The starting design was a 90-residue minibinder set against a YbjN domain-containing protein from Myxococcales. All structures were modelled, and every binding outcome is a prediction drawn from those models, not a measurement.

Target sequence: MGQLFDALERYFEDDDWHSERRDETTLEFRVDYGEGREWGCLALAIEDAEQFLFYSVLLERAPEDRRAELGEFVIRANYGLQVGNFELDLDDGEVRFKTSIDVEGTSLDHQLWRNLVDLNLMMMGVYYDGLMAVIGGDKTAAEAIAAIESRETSDA

Starting design: MNPSVSKRLRIFPFKGFYYLVFRLKDGNKVAQIPFDKAEGHLDEVEEVKERIAELDEEELRELHERIFSGELEGLSDREKIDYIRDFLDR

Predicted complex (target, then binder):
Amino acid sequence: MGQLFDALERYFEDDDWHSERRDETTLEFRVDYGEGREWGCLALAIEDAEQFLFYSVLLERAPEDRRAELGEFVIRANYGLQVGNFELDLDDGEVRFKTSIDVEGTSLDHQLWRNLVDLNLMMMGVYYDGLMAVIGGDKTAAEAIAAIESRETSDA
Amino acid sequence: MNPSVSKRLRIFPFKGFYYLVFRLKDGNKVAQIPFDKAEGHLDEVEEVKERIAELDEEELRELHERIFSGELEGLSDREKIDYIRDFLDR
């Protein structure tokens, strides 16, 4: 196990997350936002590149016939995000939110680790219901984004 | 102030909202409560956050469970603040 992974494990332990090793580079855990809102998380250390990656991963994969609409949702949600982005795998329907950082020549203090992790979780929490509504066919991408961003004029 | 609670409790701005976010020490369960920036309640949300940080573990767990179970659902921002204040004033 490498030095970045050791620091990653220490961060999650110190911040009181219940997590488990998936392998020598990855921690995994589940988060629960109530009312059936649950997803998986992966924290990954890439030692050779000196990079940390964190993912919030939906437990449900998008059905093939919903992936184009979900792609529009992801493009709309991502536009203007300052940190992190949604990703959609068009081949298997996996949806995830990624935050990452290159720490070459430096290190992260505890607060910077926390900011990247907590921002990731918050973004998935904000967009979760929209993602599920588009996957389920209940809303178009535009409708789901409008509902999440609290726009008062749905036809503007 | 309970230092363990403080690190798991924050206000997070995103687009038109402040989110009051907190979780319990021994679980991966998260309460995330939106407050509209346009309504101008930030000082009160900060006050509420500081008072939540002073709860003992049993009180914190009770408040978290109420919020996590949806008792704030459908409330206005004023009503959310008043609900939490009423809990804190018990």
């Amino acid at each position: 196990m490498g030095q970045l992974f050791d620091a990653l494990e220490r961060y999650f332990e110190d911040d009181d997350w219940h997590s488990e090793r998936r392998d020598e580079t990855t921690l995994e855990f589940r988060v629960d936002y109530g009312e059936g809102r649950e997803w998986g998380c992966l924290a990954l250390a890439i030692e050779d590149a000196e990079q940390f990656l964190f993912y919030s991963v939906l437990l449900e994969r998008a059905p093939e016939d919903r992936r184009a609409e979900l792609g529009e949702f992801v493009i709309r949600a991502n536009y203007g995000l300052q940190v992190g982005n949604f990703e959609l795998d068009l081949d298997d329907g996996e949806v995830r939110f990624k935050t990452s950082i290159d720490v070459e020549g430096t290190s992260l203090d505890h607060q910077l680790w926390r900011n990247l992790v907590d921002l990731n979780l918050m973004m998935m929490g904000v967009y979760y219901d929209g993602l599920m509504a588009v996957i389920g066919g209940d809303k178009t991408a535009a409708e789901a984004i409008a509902a999440i961003e609290s726009r008062e004029t749905s036809d503007a | 102030m309970n230092p363990s609670v403080s690190k798991r409790l924050r206000i997070f701005p995103f687009k038109g909202f402040y989110y009051l976010v907190f979780r319990l020490k021994d679980g991966n369960k998260v309460a995330q409560i939106p407050f509209d920036k346009a309504e101008g309640h930030l000082d009160e949300v900060e006050e509420v956050k500081e008072r939540i940080a002073e709860l003992d573990e049993e009180e914190l767990r009770e408040l978290h469970e109420r919020i996590f179970s949806g008792e704030l659902e459908g409330l206005s921002d004023r009503e959310k603040i008043d609900y939490i204040r009423d809990f804190l004033d018990r």

The binder's Phe12, Phe14 and Tyr19 lay on a hydrophobic helical surface of the target that included Met122, Met123 and Val126. Binder Asn28 and Val30 made backbone hydrogen bonds with Asp32 in a target strand, while binder Arg8, Arg10, Lys15 and Arg23 formed salt bridges with acidic target residues. Below, all mutations and any residues not marked as the target's belong to the binder.

## Mutant 1

With Val30→Glu in place, predicted binding was weaker than for the starting design. This loop position kept its backbone bond to target Asp32 and its packing on target Tyr33, and added a hydrogen bond to that tyrosine. A carboxylate may be costly beside an aromatic ring and an acidic neighbour.

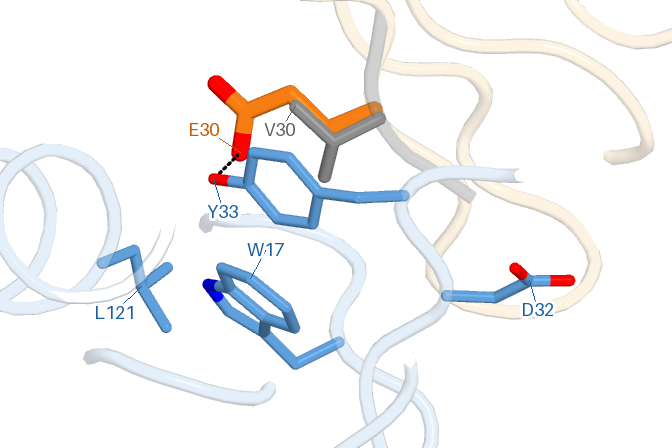
Val30→Glu near target Asp32 and Tyr33, with the old side chain gray, the new one orange and target residues blue. These views use one predicted model apiece and draw its polar contacts as dashes; some don't hold up in repeat predictions, and the text doesn't count them.

## Mutant 2

Lys15→Glu + Val30→Met + Gln32→Asn left predicted binding essentially unaffected. Glu15 replaced a salt bridge to target Glu149 with like-charge proximity. Met30 extended the packing to target Val31 and Leu121, while Asn32 lost target Met122 but hydrogen-bonded to target Tyr33. Gains and losses may have cancelled, and the starting design was retained.

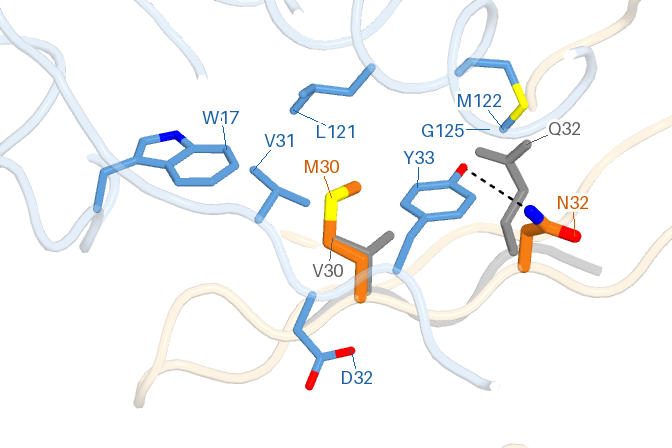
Val30→Met + Gln32→Asn near target Val31, Tyr33, Leu121 and Met122.

## Mutant 3

All told, the Phe17→Pro + Tyr19→Arg + Phe68→His mutant was predicted to bind far more weakly. The original aromatics had rested on target Ser150, Met122 and Val126, and the Asp32–Gly34 stretch, respectively. The mutant could not be placed reliably on the target. Lost packing or a proline-disrupted strand could be responsible, but the causes were not separable.

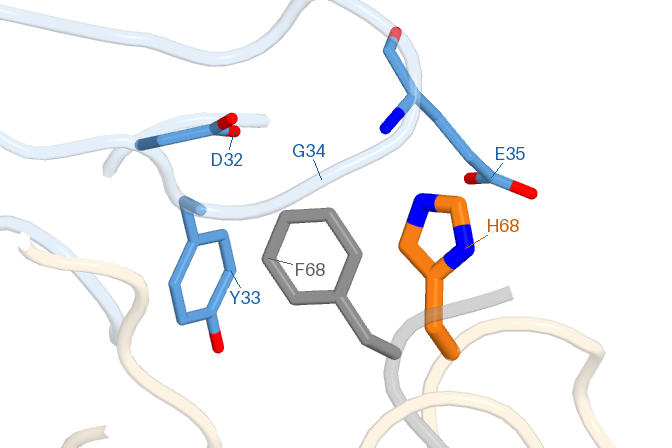
Phe68→His beside target Asp32, Tyr33 and Gly34.

## Mutant 4

Introduced into the starting design, Asp36→Asn produced a predicted gain in binding. Asp36, in the third strand, had no stable target contact, and Asn36 only grazed target Arg151. Elsewhere, Gln32 gained a hydrogen bond to the backbone of target Met122. These small changes explain little, although removing a negative charge may suit an acidic target. This became the best design so far, and Asn36 was carried forward.

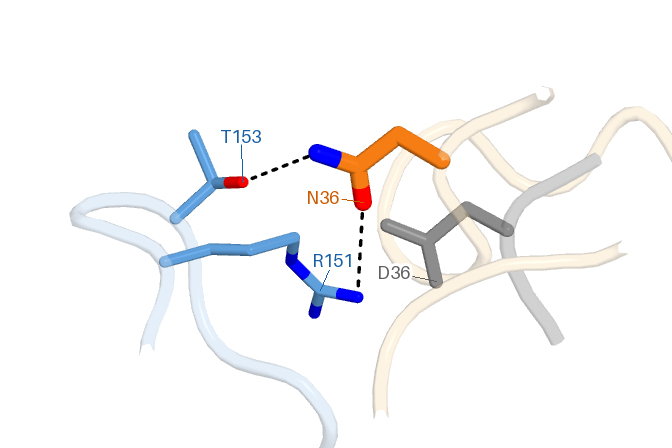
Asp36→Asn near target Arg151 and Thr153.

## Mutant 5

Introducing Val30→Ile + Pro34→Glu + Glu39→Ser left predicted binding about level with the best design so far. Ile30 added packing on target Leu121. Two previously unengaged positions reached the target's tail: Glu34 paired with its Arg151, and Ser39 contacted its Thr153 and Asp155. However, Gln32 lost its hold on target Met122, possibly offsetting these additions. The mutations were not kept.

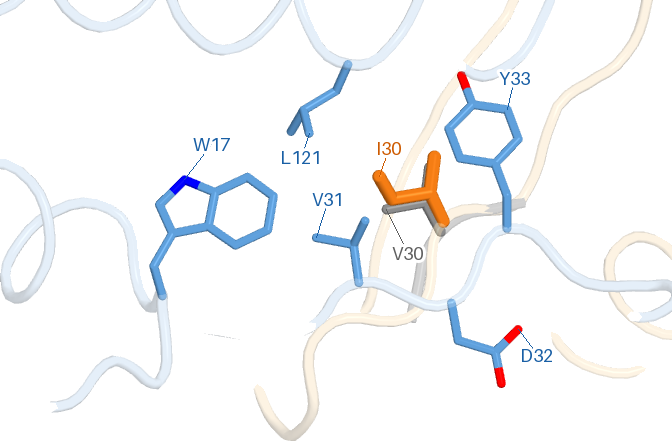
Val30→Ile near target Tyr33 and Leu121.

## Mutant 6

With Phe12→Thr in place, modelled binding was weaker than for the best design so far. From the first strand, the phenyl ring had covered target Met122 and Met123, whereas threonine reached only Met122. The small, polar side chain probably left this hydrophobic surface underfilled.

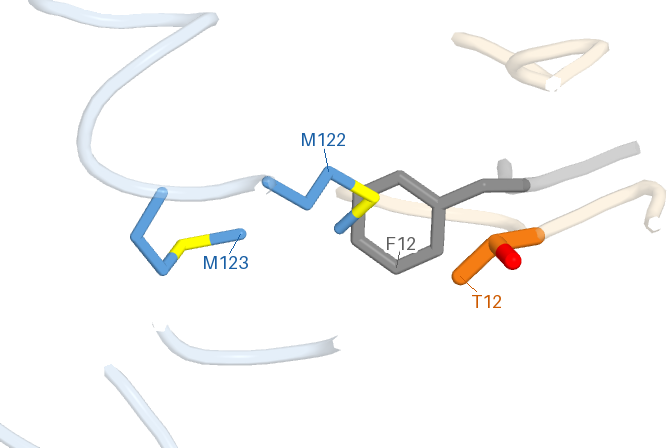
Phe12→Thr against target Met122 and Met123.

## Mutant 7

The net result of Lys7→Arg + Val30→Ile + Asp77→Ser was no change in predicted binding. Arg7 reproduced the lysine's hydrogen bonds with target Asp14 and Arg114, and helical position 77 stayed off the interface. Ile30 added packing on target Trp17 and Val31 without evident benefit. The set was dropped.

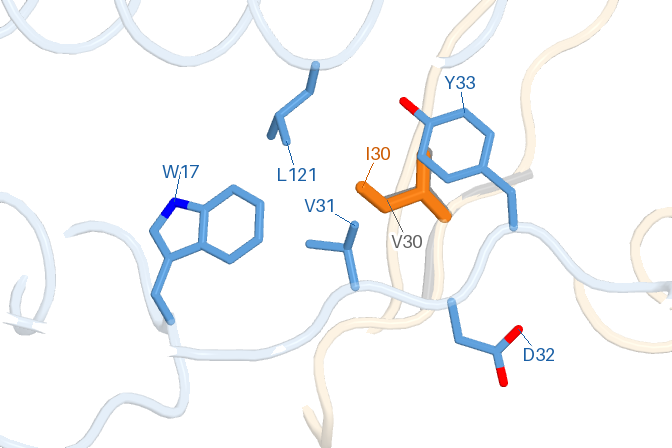
Val30→Ile among target Trp17, Val31 and Tyr33.

## Mutant 8

Overall, the Phe68→Trp mutant was expected to bind no differently and was not retained. From the second helix, tryptophan covered the same target Asp32–Gly34 stretch and added a hydrogen bond to the backbone of target Asp32. Meanwhile, Gln32 lost contact with target Met122. The site appeared to accept a larger ring without rewarding it.

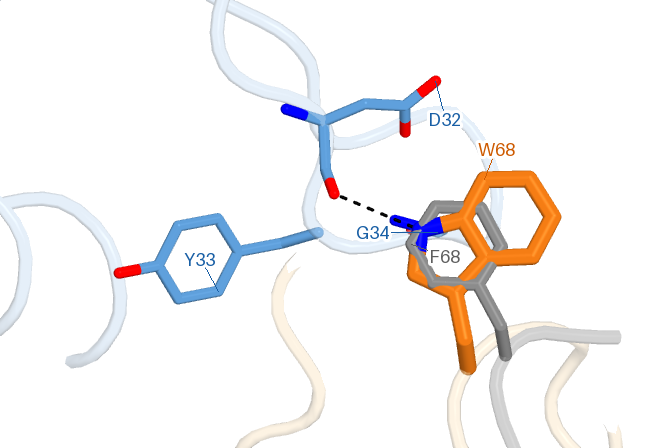
Phe68→Trp over target Asp32, Tyr33 and Gly34.

## Mutant 9

In the best design so far, Arg10→Gly + Val30→Gln + Asn36→Ser produced a predicted loss in binding. Gly10 gave up the salt bridge to target Asp118, and Arg23 lost its own to target Asp15. Gln30 hydrogen-bonded to target Tyr33, as Glu30 had, while Ser36 remained marginal near target Arg151. Lost charge pairs, a more flexible first strand and polarity at position 30 were all plausible contributors.

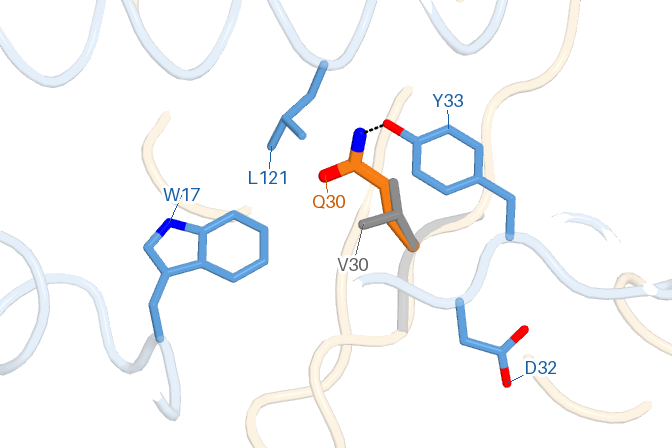
Val30→Gln beside target Asp32 and Tyr33.

## Mutant 10

Introducing Phe14→Tyr + Lys15→Val + Val30→Ile left predicted binding intact, and the set was not adopted. Tyr14 preserved the first strand's packing on target Leu81, Met123, Val126 and Tyr127, adding a hydrogen bond to the last. Val15 traded the salt bridge with target Glu149 for packing, and Ile30 again reached target Trp17 and Val31. As in mutant 2, the Lys15 salt bridge seemed dispensable, at least alongside other changes.

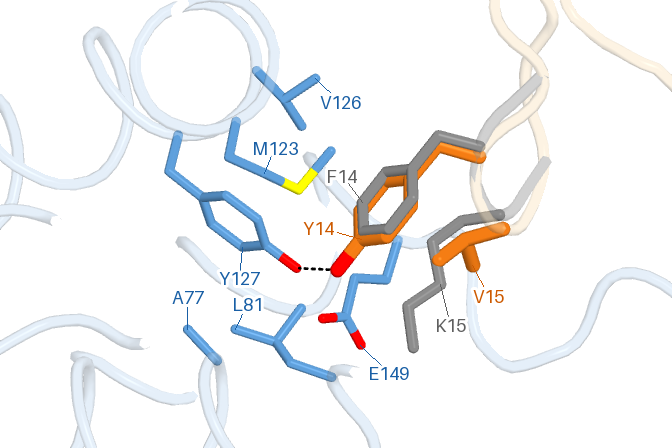
Phe14→Tyr + Lys15→Val near target Leu81, Met123, Val126, Tyr127 and Glu149.

## Mutant 11

With Val30→Tyr in place, computed binding was about the same as for the best design so far. The ring kept target Tyr33, reached target Trp17 and Leu121, and hydrogen-bonded to target Asp118, but Arg8 lost its salt bridge to target Asp16. The position evidently had room for a large, mostly hydrophobic side chain, though valine was retained.

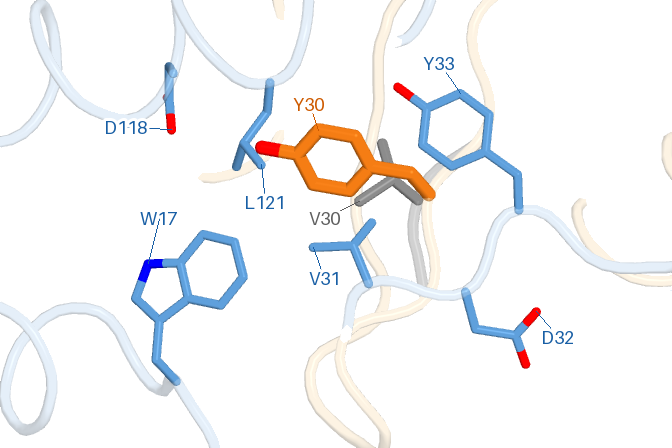
Val30→Tyr among target Trp17, Tyr33, Asp118 and Leu121.

## Mutant 12

Tyr19→Pro resulted in poorer predicted binding. Tyrosine had packed on target Val126 from the second strand, whereas proline touched target Met122 instead. More distant contacts also shifted, including loss of the salt bridge between Arg23 and target Asp15. Proline lacks a backbone NH, so it may have distorted the sheet as well as removing the aromatic ring.

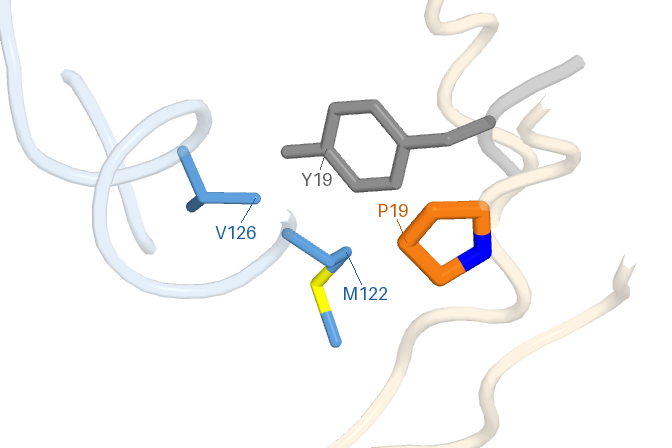
Tyr19→Pro near target Met122 and Val126.

## Mutant 13

On balance, the Ala38→Arg mutant was predicted to bind no differently, and alanine was kept. This loop residue had only brushed target Ser154, and arginine found no lasting partner. The added positive charge presumably lay too far out to matter.

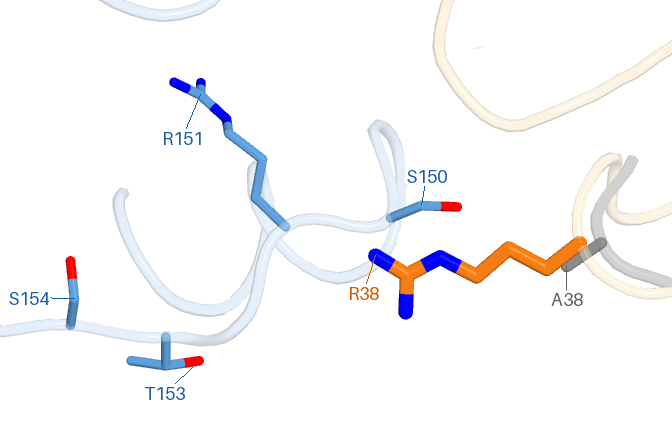
Ala38→Arg near target Arg151, Thr153 and Ser154.

## Mutant 14

Introduced into the best design so far, Phe14→His + Asn36→Asp + Ala38→Ser produced no net change in predicted binding. His14 lost target Leu81 and Val126 but kept target Met123 and Tyr127, hydrogen-bonding to the latter. Neither Asp36 nor Ser38 engaged the target. Reversing the earlier gain at position 36 might have masked a benefit from another mutation, but this was not tested directly. The set was discarded.

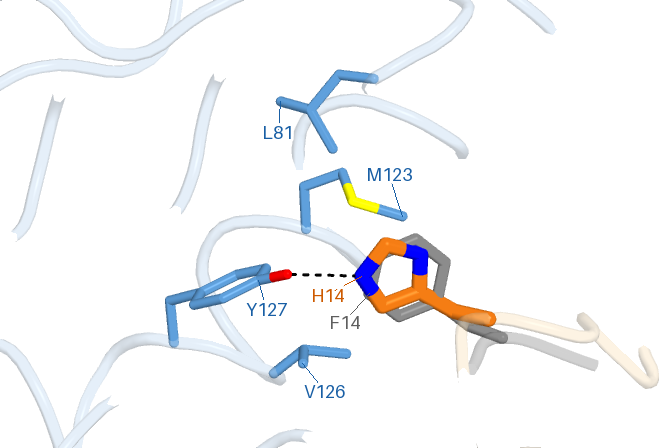
Phe14→His among target Leu81, Met123, Val126 and Tyr127.

## Mutant 15

Introducing Lys7→Arg + Arg8→Met + Phe14→His raised predicted binding. Arg7 exchanged the hydrogen bonds to target Asp14 and Arg114 for packing on target Asp15 and a salt bridge with target Asp16, formerly the partner of Arg8. Met8 packed on target Trp17 and Asp118, and His14 made the same contacts as in mutant 14. The loop seemed to gain hydrophobic contact while preserving its charge pair, but no mutation was isolated. All three were kept.

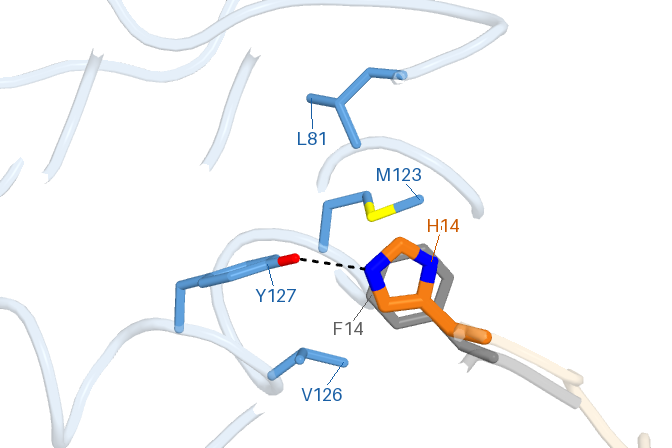
Phe14→His beside target Leu81, Met123, Val126 and Tyr127.

## Final design

Mutant 15 was the best design overall, carrying Lys7→Arg + Arg8→Met + Phe14→His + Asp36→Asn. Its interface was modelled with confidence, and its predicted binding was far stronger than that of the starting design.

Final sequence: MNPSVSRMLRIFPHKGFYYLVFRLKDGNKVAQIPFNKAEGHLDEVEEVKERIAELDEEELRELHERIFSGELEGLSDREKIDYIRDFLDR

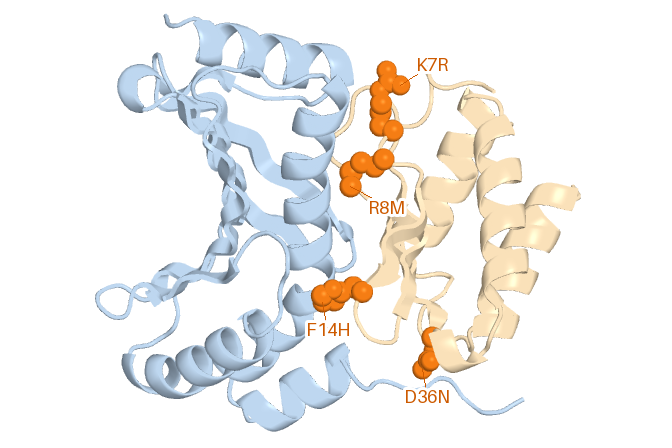
The final complex, with the target pale blue, the binder pale orange and side chains that differ from the start as orange spheres.

## What the predictions favored

The predictions favored aromatic coverage of the target's Met122–Tyr127 helical surface by binder Phe12 and Tyr19. Position 14 accepted Phe, Tyr or His in the combinations tried, the latter two hydrogen-bonding to target Tyr127. Along the target's Asp32–Tyr33 strand, the interface drew on backbone bonds from Asn28 and Val30, a largely hydrophobic side chain at position 30, and Phe or Trp at position 68.

Near target Asp15, Asp16 and Trp17, the best model placed arginines at binder positions 7 and 23 and methionine at position 8. Neutral Asn was preferred to Asp at position 36, whereas extra contacts with the target's tail brought no net predicted gain.

The predictions argued against a small polar residue at position 12, proline at position 19 and a negative charge at position 30. Removing Arg10 or replacing several interface aromatics together also looked unfavorable, though both were tested only in combined mutants.